Reading a nanobody interface on a BolA family regulator

The starting design is a 126-residue nanobody, modelled against a largely helical face of a BolA family transcriptional regulator from Betaproteobacteria.

Target sequence: MEIEVILRQRLVDCLNPTELSIVNESHLHAGHVGAAGGAQHFAIRIVSPQFAGIKRMAQHRLVYAAVADLIPHPIHALRIDAKTP

Starting nanobody: EVQLLESGGGLVQAGDSLRLSCAASGRTSSIAAMGWFRQAPGKEREFVAAIFLIGGSTYYADSVKGRFTISRDNAKNTVYLQMNSLKPEDTAIYYCAALSVDEDDDDDDDSLFDYWGQGTQVTVSS

Computed backbone of the complex, before any changes:
């Protein structure tokens, strides 16, 4: 099972999004980012009712909390665009 | 401000069970998630389990899945880690952590969780 599939399942289960887009950005060639051990990069766009009424940085923290066991390995970095419905 | 108080650690034999508790106090109404991390001697702190207080979703590190259960007491602000079938490799200091959604984030800190307890020692002998 690819990490992207695990990441999607975790975000759906924890945050109940109405919209979720995950783009794997790990295809950047030749380790320009410190990718020792094959660590991966993802861009996430997520719309969730659980983001309502909280600050933008707290919205990002909820995303990170949902996948805390996957950081920093195998996921090196996330780029997050979090929005309310 | 949130304060976290862990309890329930101790010395047990392999195969035994132990239950850790984490009581939260202070501005607890803004806590959105709580979790457990552990750090063994000479190793980095690692994630163990988390619970999202809205919806009640839980998830676990692979190394503890099926053996540990995180739960919340509806009498409030207390989270438990039930640890069954303990192994010597579970020996660590266990830390409770909490994520608050009401925190002012002007410093843009990289911390995943805002608040941490002091830790409780769990030692599993063979």
């Amino acid at each position: 099972m690819e990490i992207e599939v695990i990441l999607r399942q975790r975000l759906v289960d924890c945050l109940n999004p109405t919209e979720l887009s995950i783009v794997n950005e790990s295809h950047l060639h030749a380790g320009h980012v410190g990718a020792a051990g094959g660590a991966q990069h993802f861009a996430i766009r997520i719309v969730s009712p659980q983001f309502a009424g909280i600050k933008r940085m707290a919205q990002h923290r909820l995303v990170y909390a949902a996948v805390a066991d996957l950081i920093p390995h195998p996921i090196h970095a996330l780029r997050i665009d979090a929005k309310t419905p | 401000e949130v304060q976290l108080l862990e309890s329930g650690g101790g010395l047990v034999q392999a195969g035994d069970s132990l239950r850790l508790s984490c009581a939260a106090s202070g501005r607890t109404s803004s806590i959105a998630a709580m979790g457990w991390f552990r750090q063994a001697p000479g190793k980095e702190r690692e994630f163990v389990a988390a619970i999202f207080l809205i919806g009640g979703s839980t998830y676990y590190a692979d190394s503890v899945k099926g053996r540990f259960t995180i739960s919340r007491d509806n009498a409030k602000n207390t989270v438990y880690l039930q640890m069954n079938s303990l192994k010597p490799e579970d020996t660590a200091i266990y830390y409770c952590a909490a994520l608050s959604v009401d925190e002012d984030d002007d410093d843009d800190d990289d911390s995943l969780f805002d608040y941490w307890g002091q830790g409780t020692q769990v030692t599993v002998s063979s």

Every structure and binding change described here is a computational prediction, not an experimental observation. Residues are numbered sequentially along each chain, rather than by an antibody numbering scheme.

The binder's CDR2 lies across two helical stretches of the target. F52 rests against target C14, L15, L62, A65 and A66, while S57 touches C14 and hydrogen-bonds to the backbone of D13. Y59 spans target R10, C14, A65, A66 and D69 and hydrogen-bonds to the backbone of A65. Nearby, framework residue F47 meets target A68 and D69.

From CDR3, L99 contacts target R61 and L62, V101 contacts I54, A58 and L62, and L112 contacts Y64 and A68. The binder's D104 and D114 form salt bridges with target K55 and R61, respectively. All mutations are in the binder, and each variant is built on and compared with the incumbent, the best design up to that point.

Does S57H help or harm predicted binding?

Result: Neither, really, so the incumbent stays. The serine's hydrogen bond to the backbone of target D13 disappears, and histidine instead lies against D13 and C14. Meanwhile, binder S111 gains a backbone hydrogen bond to target R61. The new contacts may offset the lost one.

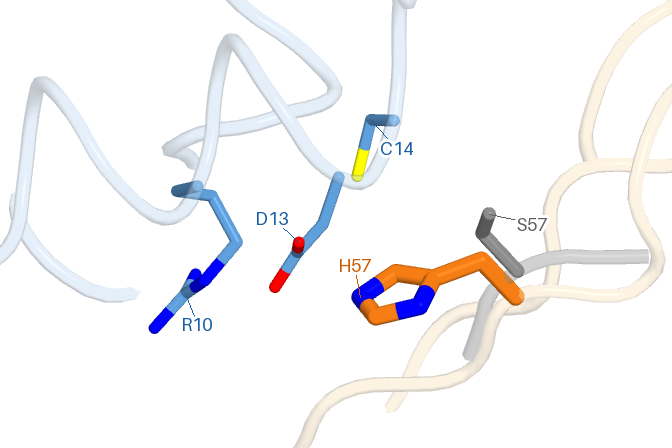
S57H beside target R10, D13 and C14, with the old side chain in gray, the new one in orange and target residues in blue. In every panel, a dashed line is a polar contact in that particular model; some don't hold up in repeat predictions, and the text doesn't count them.

Is the variant with L99M and D105G predicted to be the better binder?

Result: No, it is predicted to be worse and is dropped. In CDR3, L99 sits against target R61 and L62, while D105 only grazes R61. The variant cannot be placed reliably, so its contacts are unknown. Methionine is more flexible than leucine and glycine loosens a backbone, so either could unsettle the loop.

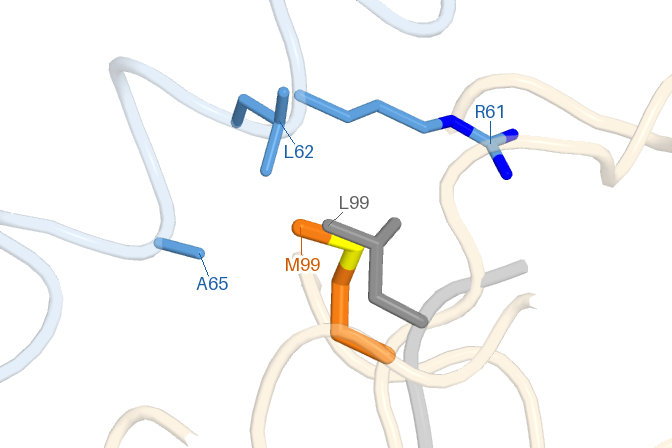
L99M with target R61, L62 and A65.

With V101A and D114G, in which direction does predicted binding move?

Result: Downward, and neither mutation is kept. Alanine shortens a side chain that reaches target I54, A58 and L62, and glycine removes the charge that pairs with R61. The model settles on no dependable arrangement, and the cost cannot be divided between the two CDR3 changes.

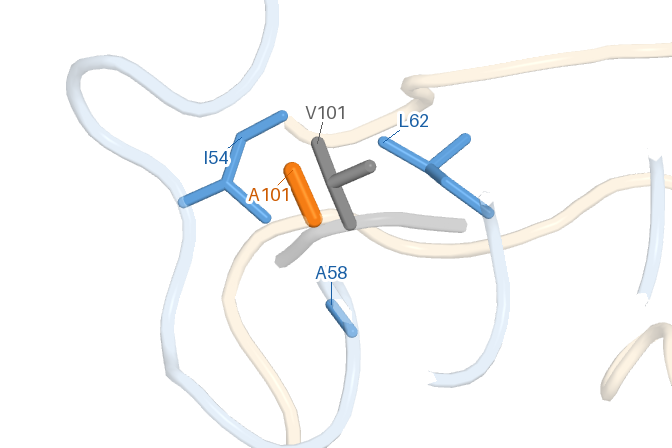
V101A with target I54, A58 and L62.

What happens if we go with I54L and L99H?

Result: Predicted binding gets weaker, and the incumbent holds. The binder's I54, in CDR2, only brushes target Q50. Histidine at 99 puts a polar ring where leucine meets target L62 and R61, which seems the likelier problem. That remains a guess, since the mutations come together and the variant's placement is uncertain.

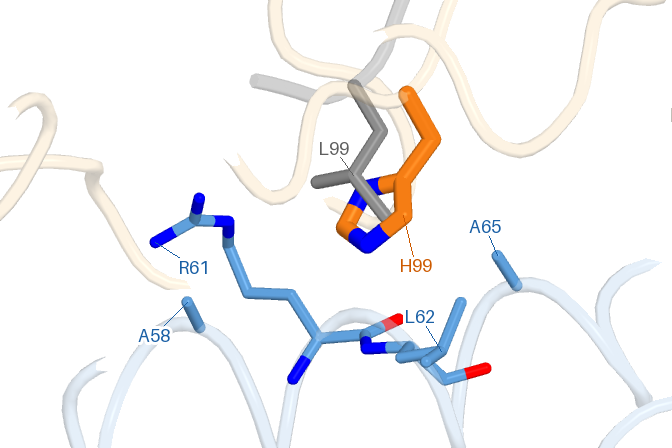
L99H with target A58, R61, L62 and A65.

Do S57D and S111T together help or harm?

Result: They harm predicted binding and are discarded. S57 bonds to the backbone of target D13, whereas S111 in CDR3 has no consistent partner in the incumbent. Aspartate at 57 would bring a negative charge close to the acidic D13. Repulsion is plausible, but there is no trustworthy structure to show it, and the threonine may also contribute.

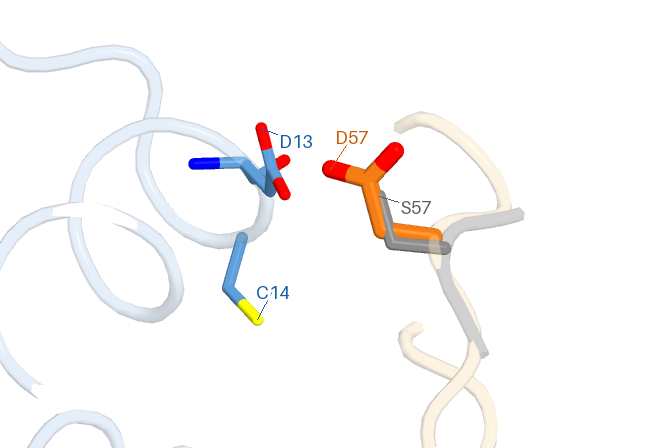
S57D with target D13 and C14.

Is the Y59K variant predicted to bind better?

Result: No, worse, so tyrosine stays. Its broad ring lies between target R10, C14 and the stretch from A65 to D69, and it hydrogen-bonds to the A65 backbone. Lysine might in principle pair with D69, but it lacks a flat surface and brings positive charge near R10. No reliable binding arrangement emerges to test that explanation.

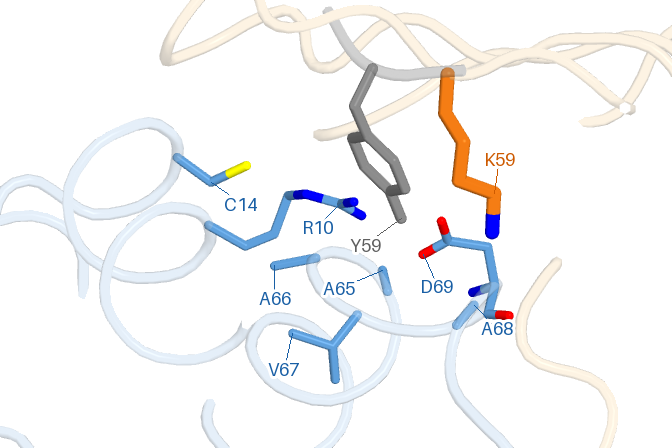
Y59K with target R10, C14 and A65 through D69.

For D104N with D105W, which way does predicted binding shift?

Result: There is no clear change, and the incumbent remains. Asparagine removes the charge behind the salt bridge to target K55, and tryptophan adds bulk at a CDR3 position that only skims R61. This hints that the K55 bridge is dispensable, though the variant's position on the target is too uncertain for a firm conclusion.

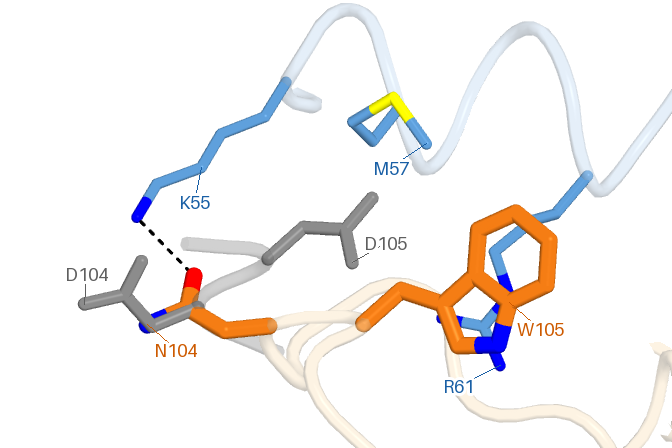
D104N and D105W with target K55, M57 and R61.

What becomes of binding if Y59K is paired with D114N?

Result: It is predicted to weaken, and the pair is rejected. The binder gives up both the tyrosine's contacts around target A65 and the charge facing R61, and its placement is again unresolved. Since Y59K is unfavorable alone, this says little about D114N.

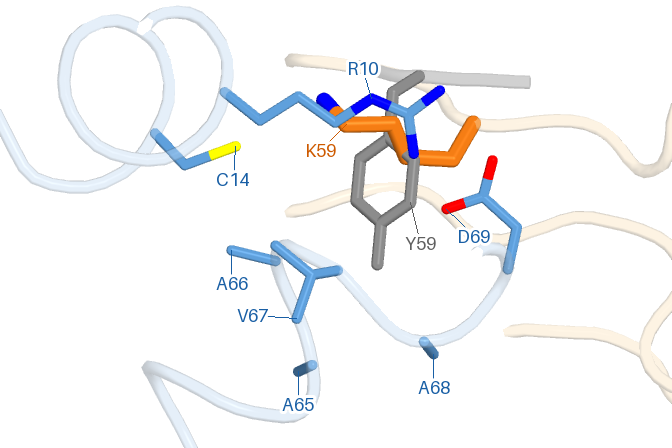
Y59K with target R10, C14 and A65 through D69.

Does L112I help or harm?

Result: It helps, with a large predicted gain, and this variant becomes the incumbent. Like leucine, isoleucine at this CDR3 position contacts target Y64 and A68, but it also reaches A65 and makes a backbone hydrogen bond to R61. Binder Y59 gains a hydrogen bond to the backbone of A68. The two side chains are the same size, so the benefit probably comes from shape: branching closer to the backbone may seat the loop more snugly on the helix.

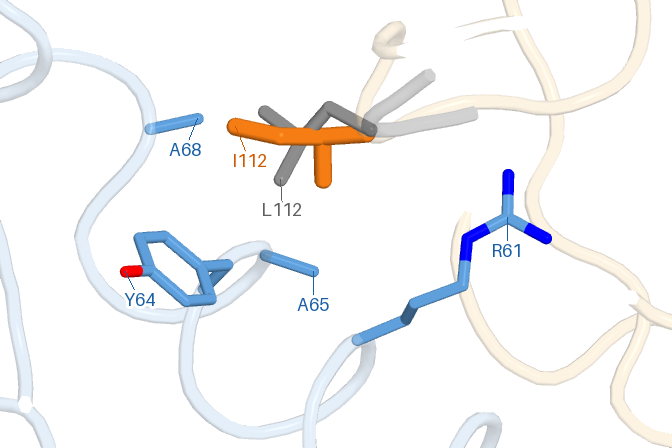
L112I with target R61, Y64, A65 and A68.

Is a variant carrying Y59P and I112P expected to be the better binder?

Result: No, it is predicted to be worse, so Y59 and I112 remain. Proline at 59 keeps contact with target R10 and C14 but loses A65, A66, D69 and the hydrogen bonds. Proline at 112 touches R61, Y64 and A65 but loses A68 and the backbone bond to R61. Binder F113 picks up A65, apparently too little to compensate.

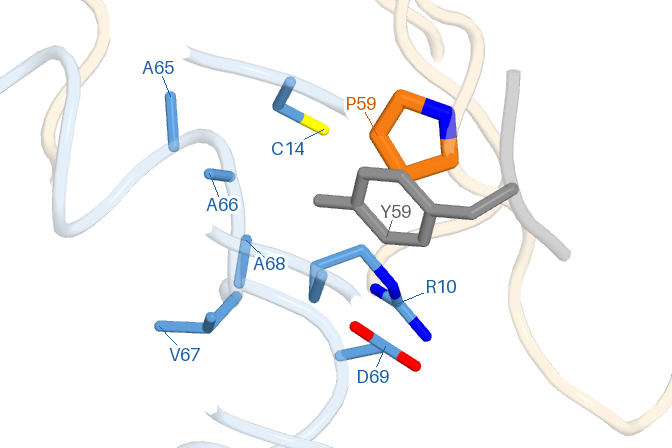
Y59P with target R10, C14 and A65 through D69.

In which direction does L99W move predicted binding?

Result: Sharply downward, and leucine is retained. The space beside target R61 and L62 may be too tight for tryptophan's double ring, although the model offers no dependable structure showing a clash. Here the loss belongs to position 99 alone, which fits the setbacks in the pairs containing methionine and histidine.

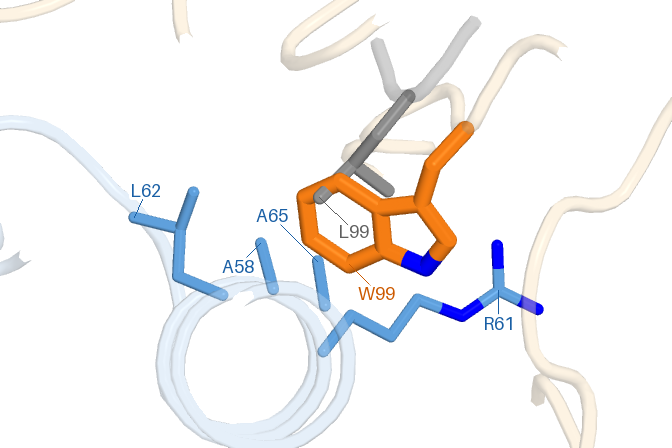
L99W with target A58, R61, L62 and A65.

What happens with D109S and D114N?

Result: Predicted binding improves, and both mutations enter the incumbent. D109 has no stable contact, whereas S109 makes a backbone hydrogen bond to target R61. N114 gives up the salt bridge and only grazes R61, while binder V101 gains contact with target L62. Removing charge from this very acidic CDR3 may ease repulsion within the loop. Neither mutation can take sole credit, but the design evidently can do without that salt bridge.

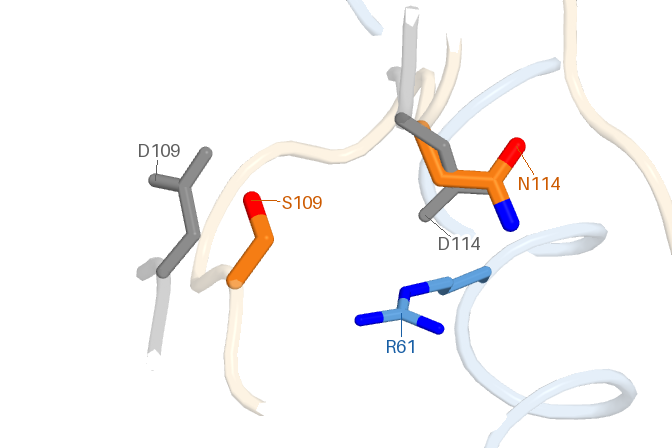
D109S and D114N with target R61.

Is the combination of S57G and N114A a help or a harm?

Result: A harm, by prediction, and it is set aside. G57 loses the hydrogen bond to target D13 and the contact with C14, keeping only a faint touch on D13. A114 has no lasting target contact. Binder F47 also loses target A68, and S111 loses a backbone hydrogen bond to R61. The interface seems to loosen in several places, with either mutation possibly responsible.

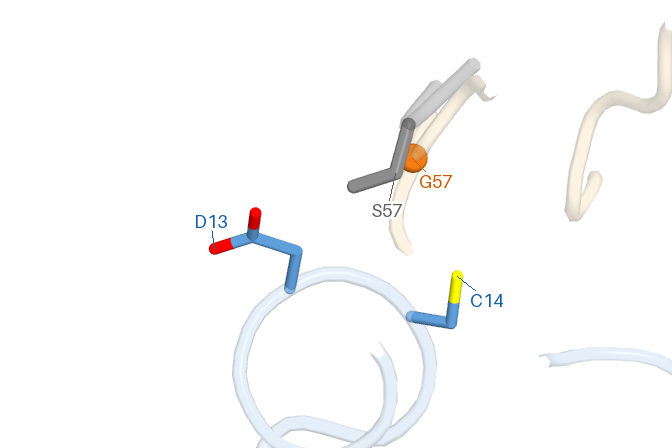
S57G with target D13 and C14.

Is the variant with A33V and D105S predicted to bind better?

Result: Yes, predicted better, and it takes over as the incumbent. In CDR1, A33 makes no regular contact, but the larger valine reaches target A65. S105, like the aspartate before it, only skims R61. Binder Y59 gains contact with A65, and E103 comes to rest against target K55. Filling space beside A65 is an appealing explanation, though the further loss of CDR3 charge may matter too.

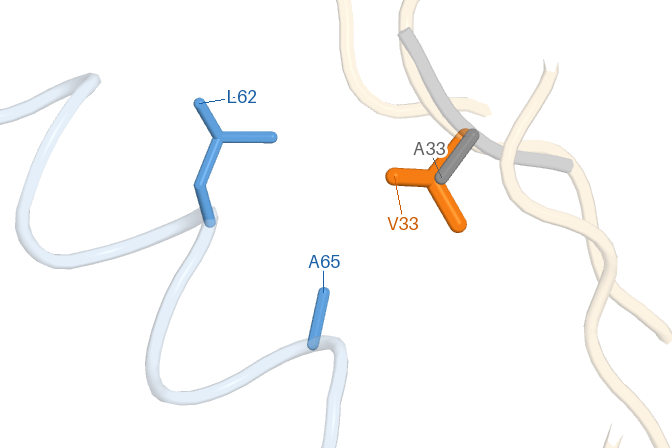
A33V with target L62 and A65.

For F52L, which way does predicted binding go?

Result: Steeply downward, so phenylalanine stays. In the incumbent, its ring covers target C14, L15, A65 and A66. Leucine is also hydrophobic, but it is smaller and not flat, and may be unable to span both helical stretches. This is an inference, because the variant cannot be positioned with confidence.

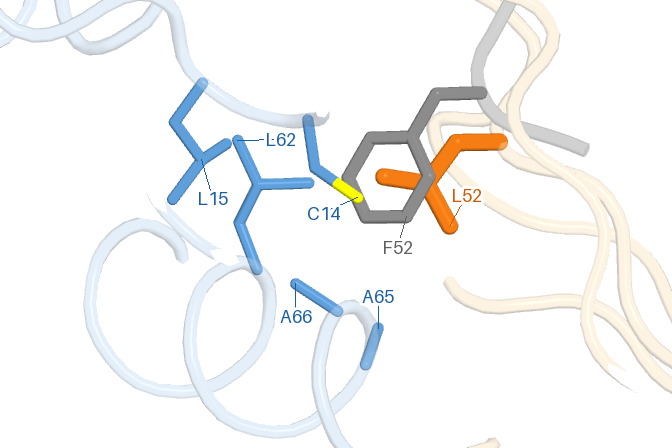
F52L with target C14, L15, L62, A65 and A66.

What happens to binding with Y59M?

Result: It gets weaker in the prediction, and the incumbent stands. Methionine keeps only target A66, losing R10, A65, D69 and the hydrogen bonds to the A65 and A68 backbone. Other binder contacts go too: F52 with target L15, I54 with Q50, and E103 with K55. Together with the lysine and proline variants, this suggests that the site suits tyrosine's combination of a broad ring and a hydroxyl.

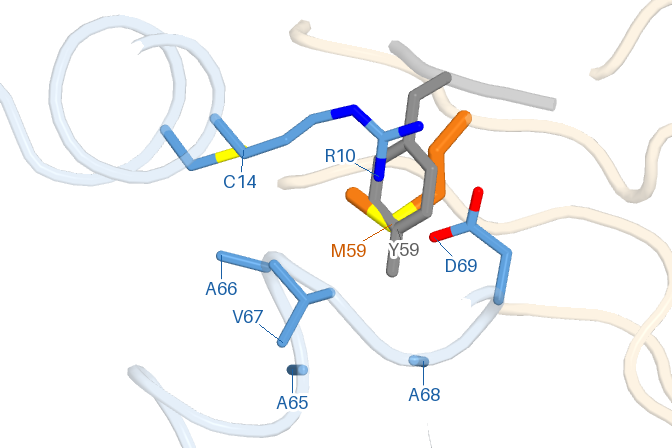
Y59M with target R10, C14 and A65 through D69.

The best design overall carries A33V, D105S, D109S, L112I and D114N. It is predicted to bind far better than the starting nanobody, and its interface is modelled with confidence.

Final nanobody: EVQLLESGGGLVQAGDSLRLSCAASGRTSSIAVMGWFRQAPGKEREFVAAIFLIGGSTYYADSVKGRFTISRDNAKNTVYLQMNSLKPEDTAIYYCAALSVDEDSDDDSDSIFNYWGQGTQVTVSS

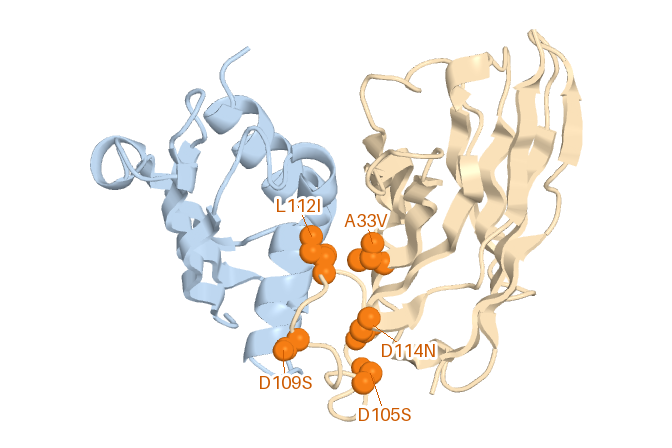
The whole final complex, with the target in pale blue, the binder in pale orange and the side chains that differ from the start as orange spheres.

On this target, the predictions favor close, shape-matched coverage of the surface around A65. The binder's CDR2 carries much of it, with phenylalanine at 52 spanning target C14, L15, A65 and A66, and tyrosine at 59 bonding to the backbone of A65 and A68. Medium-sized aliphatic side chains surround them: leucine at 99 against target R61 and L62, valine at 101 against I54, A58 and L62, and isoleucine at 112 against Y64, A65 and A68. Isoleucine at 112 is the only gain traced to a single mutation. Valine at 33, introduced as part of a pair, adds to the cover over A65, and framework F47 rests on A68 and D69.

Around the edges, the predictions favor modest polar contacts and a less acidic CDR3. Serine at 57 bonds to the backbone of target D13, though histidine is tolerated there. In the final model, binder S111 supplies the backbone hydrogen bond to target R61, E103 lies against K55, and neither original salt bridge appears. The predictions argue most clearly against replacing the aromatics at 52 and 59 or putting a bulky ring at 99. More tentatively, since the evidence comes from paired mutations, they also discourage shrinking V101, placing aspartate or glycine at 57, and introducing proline at 112.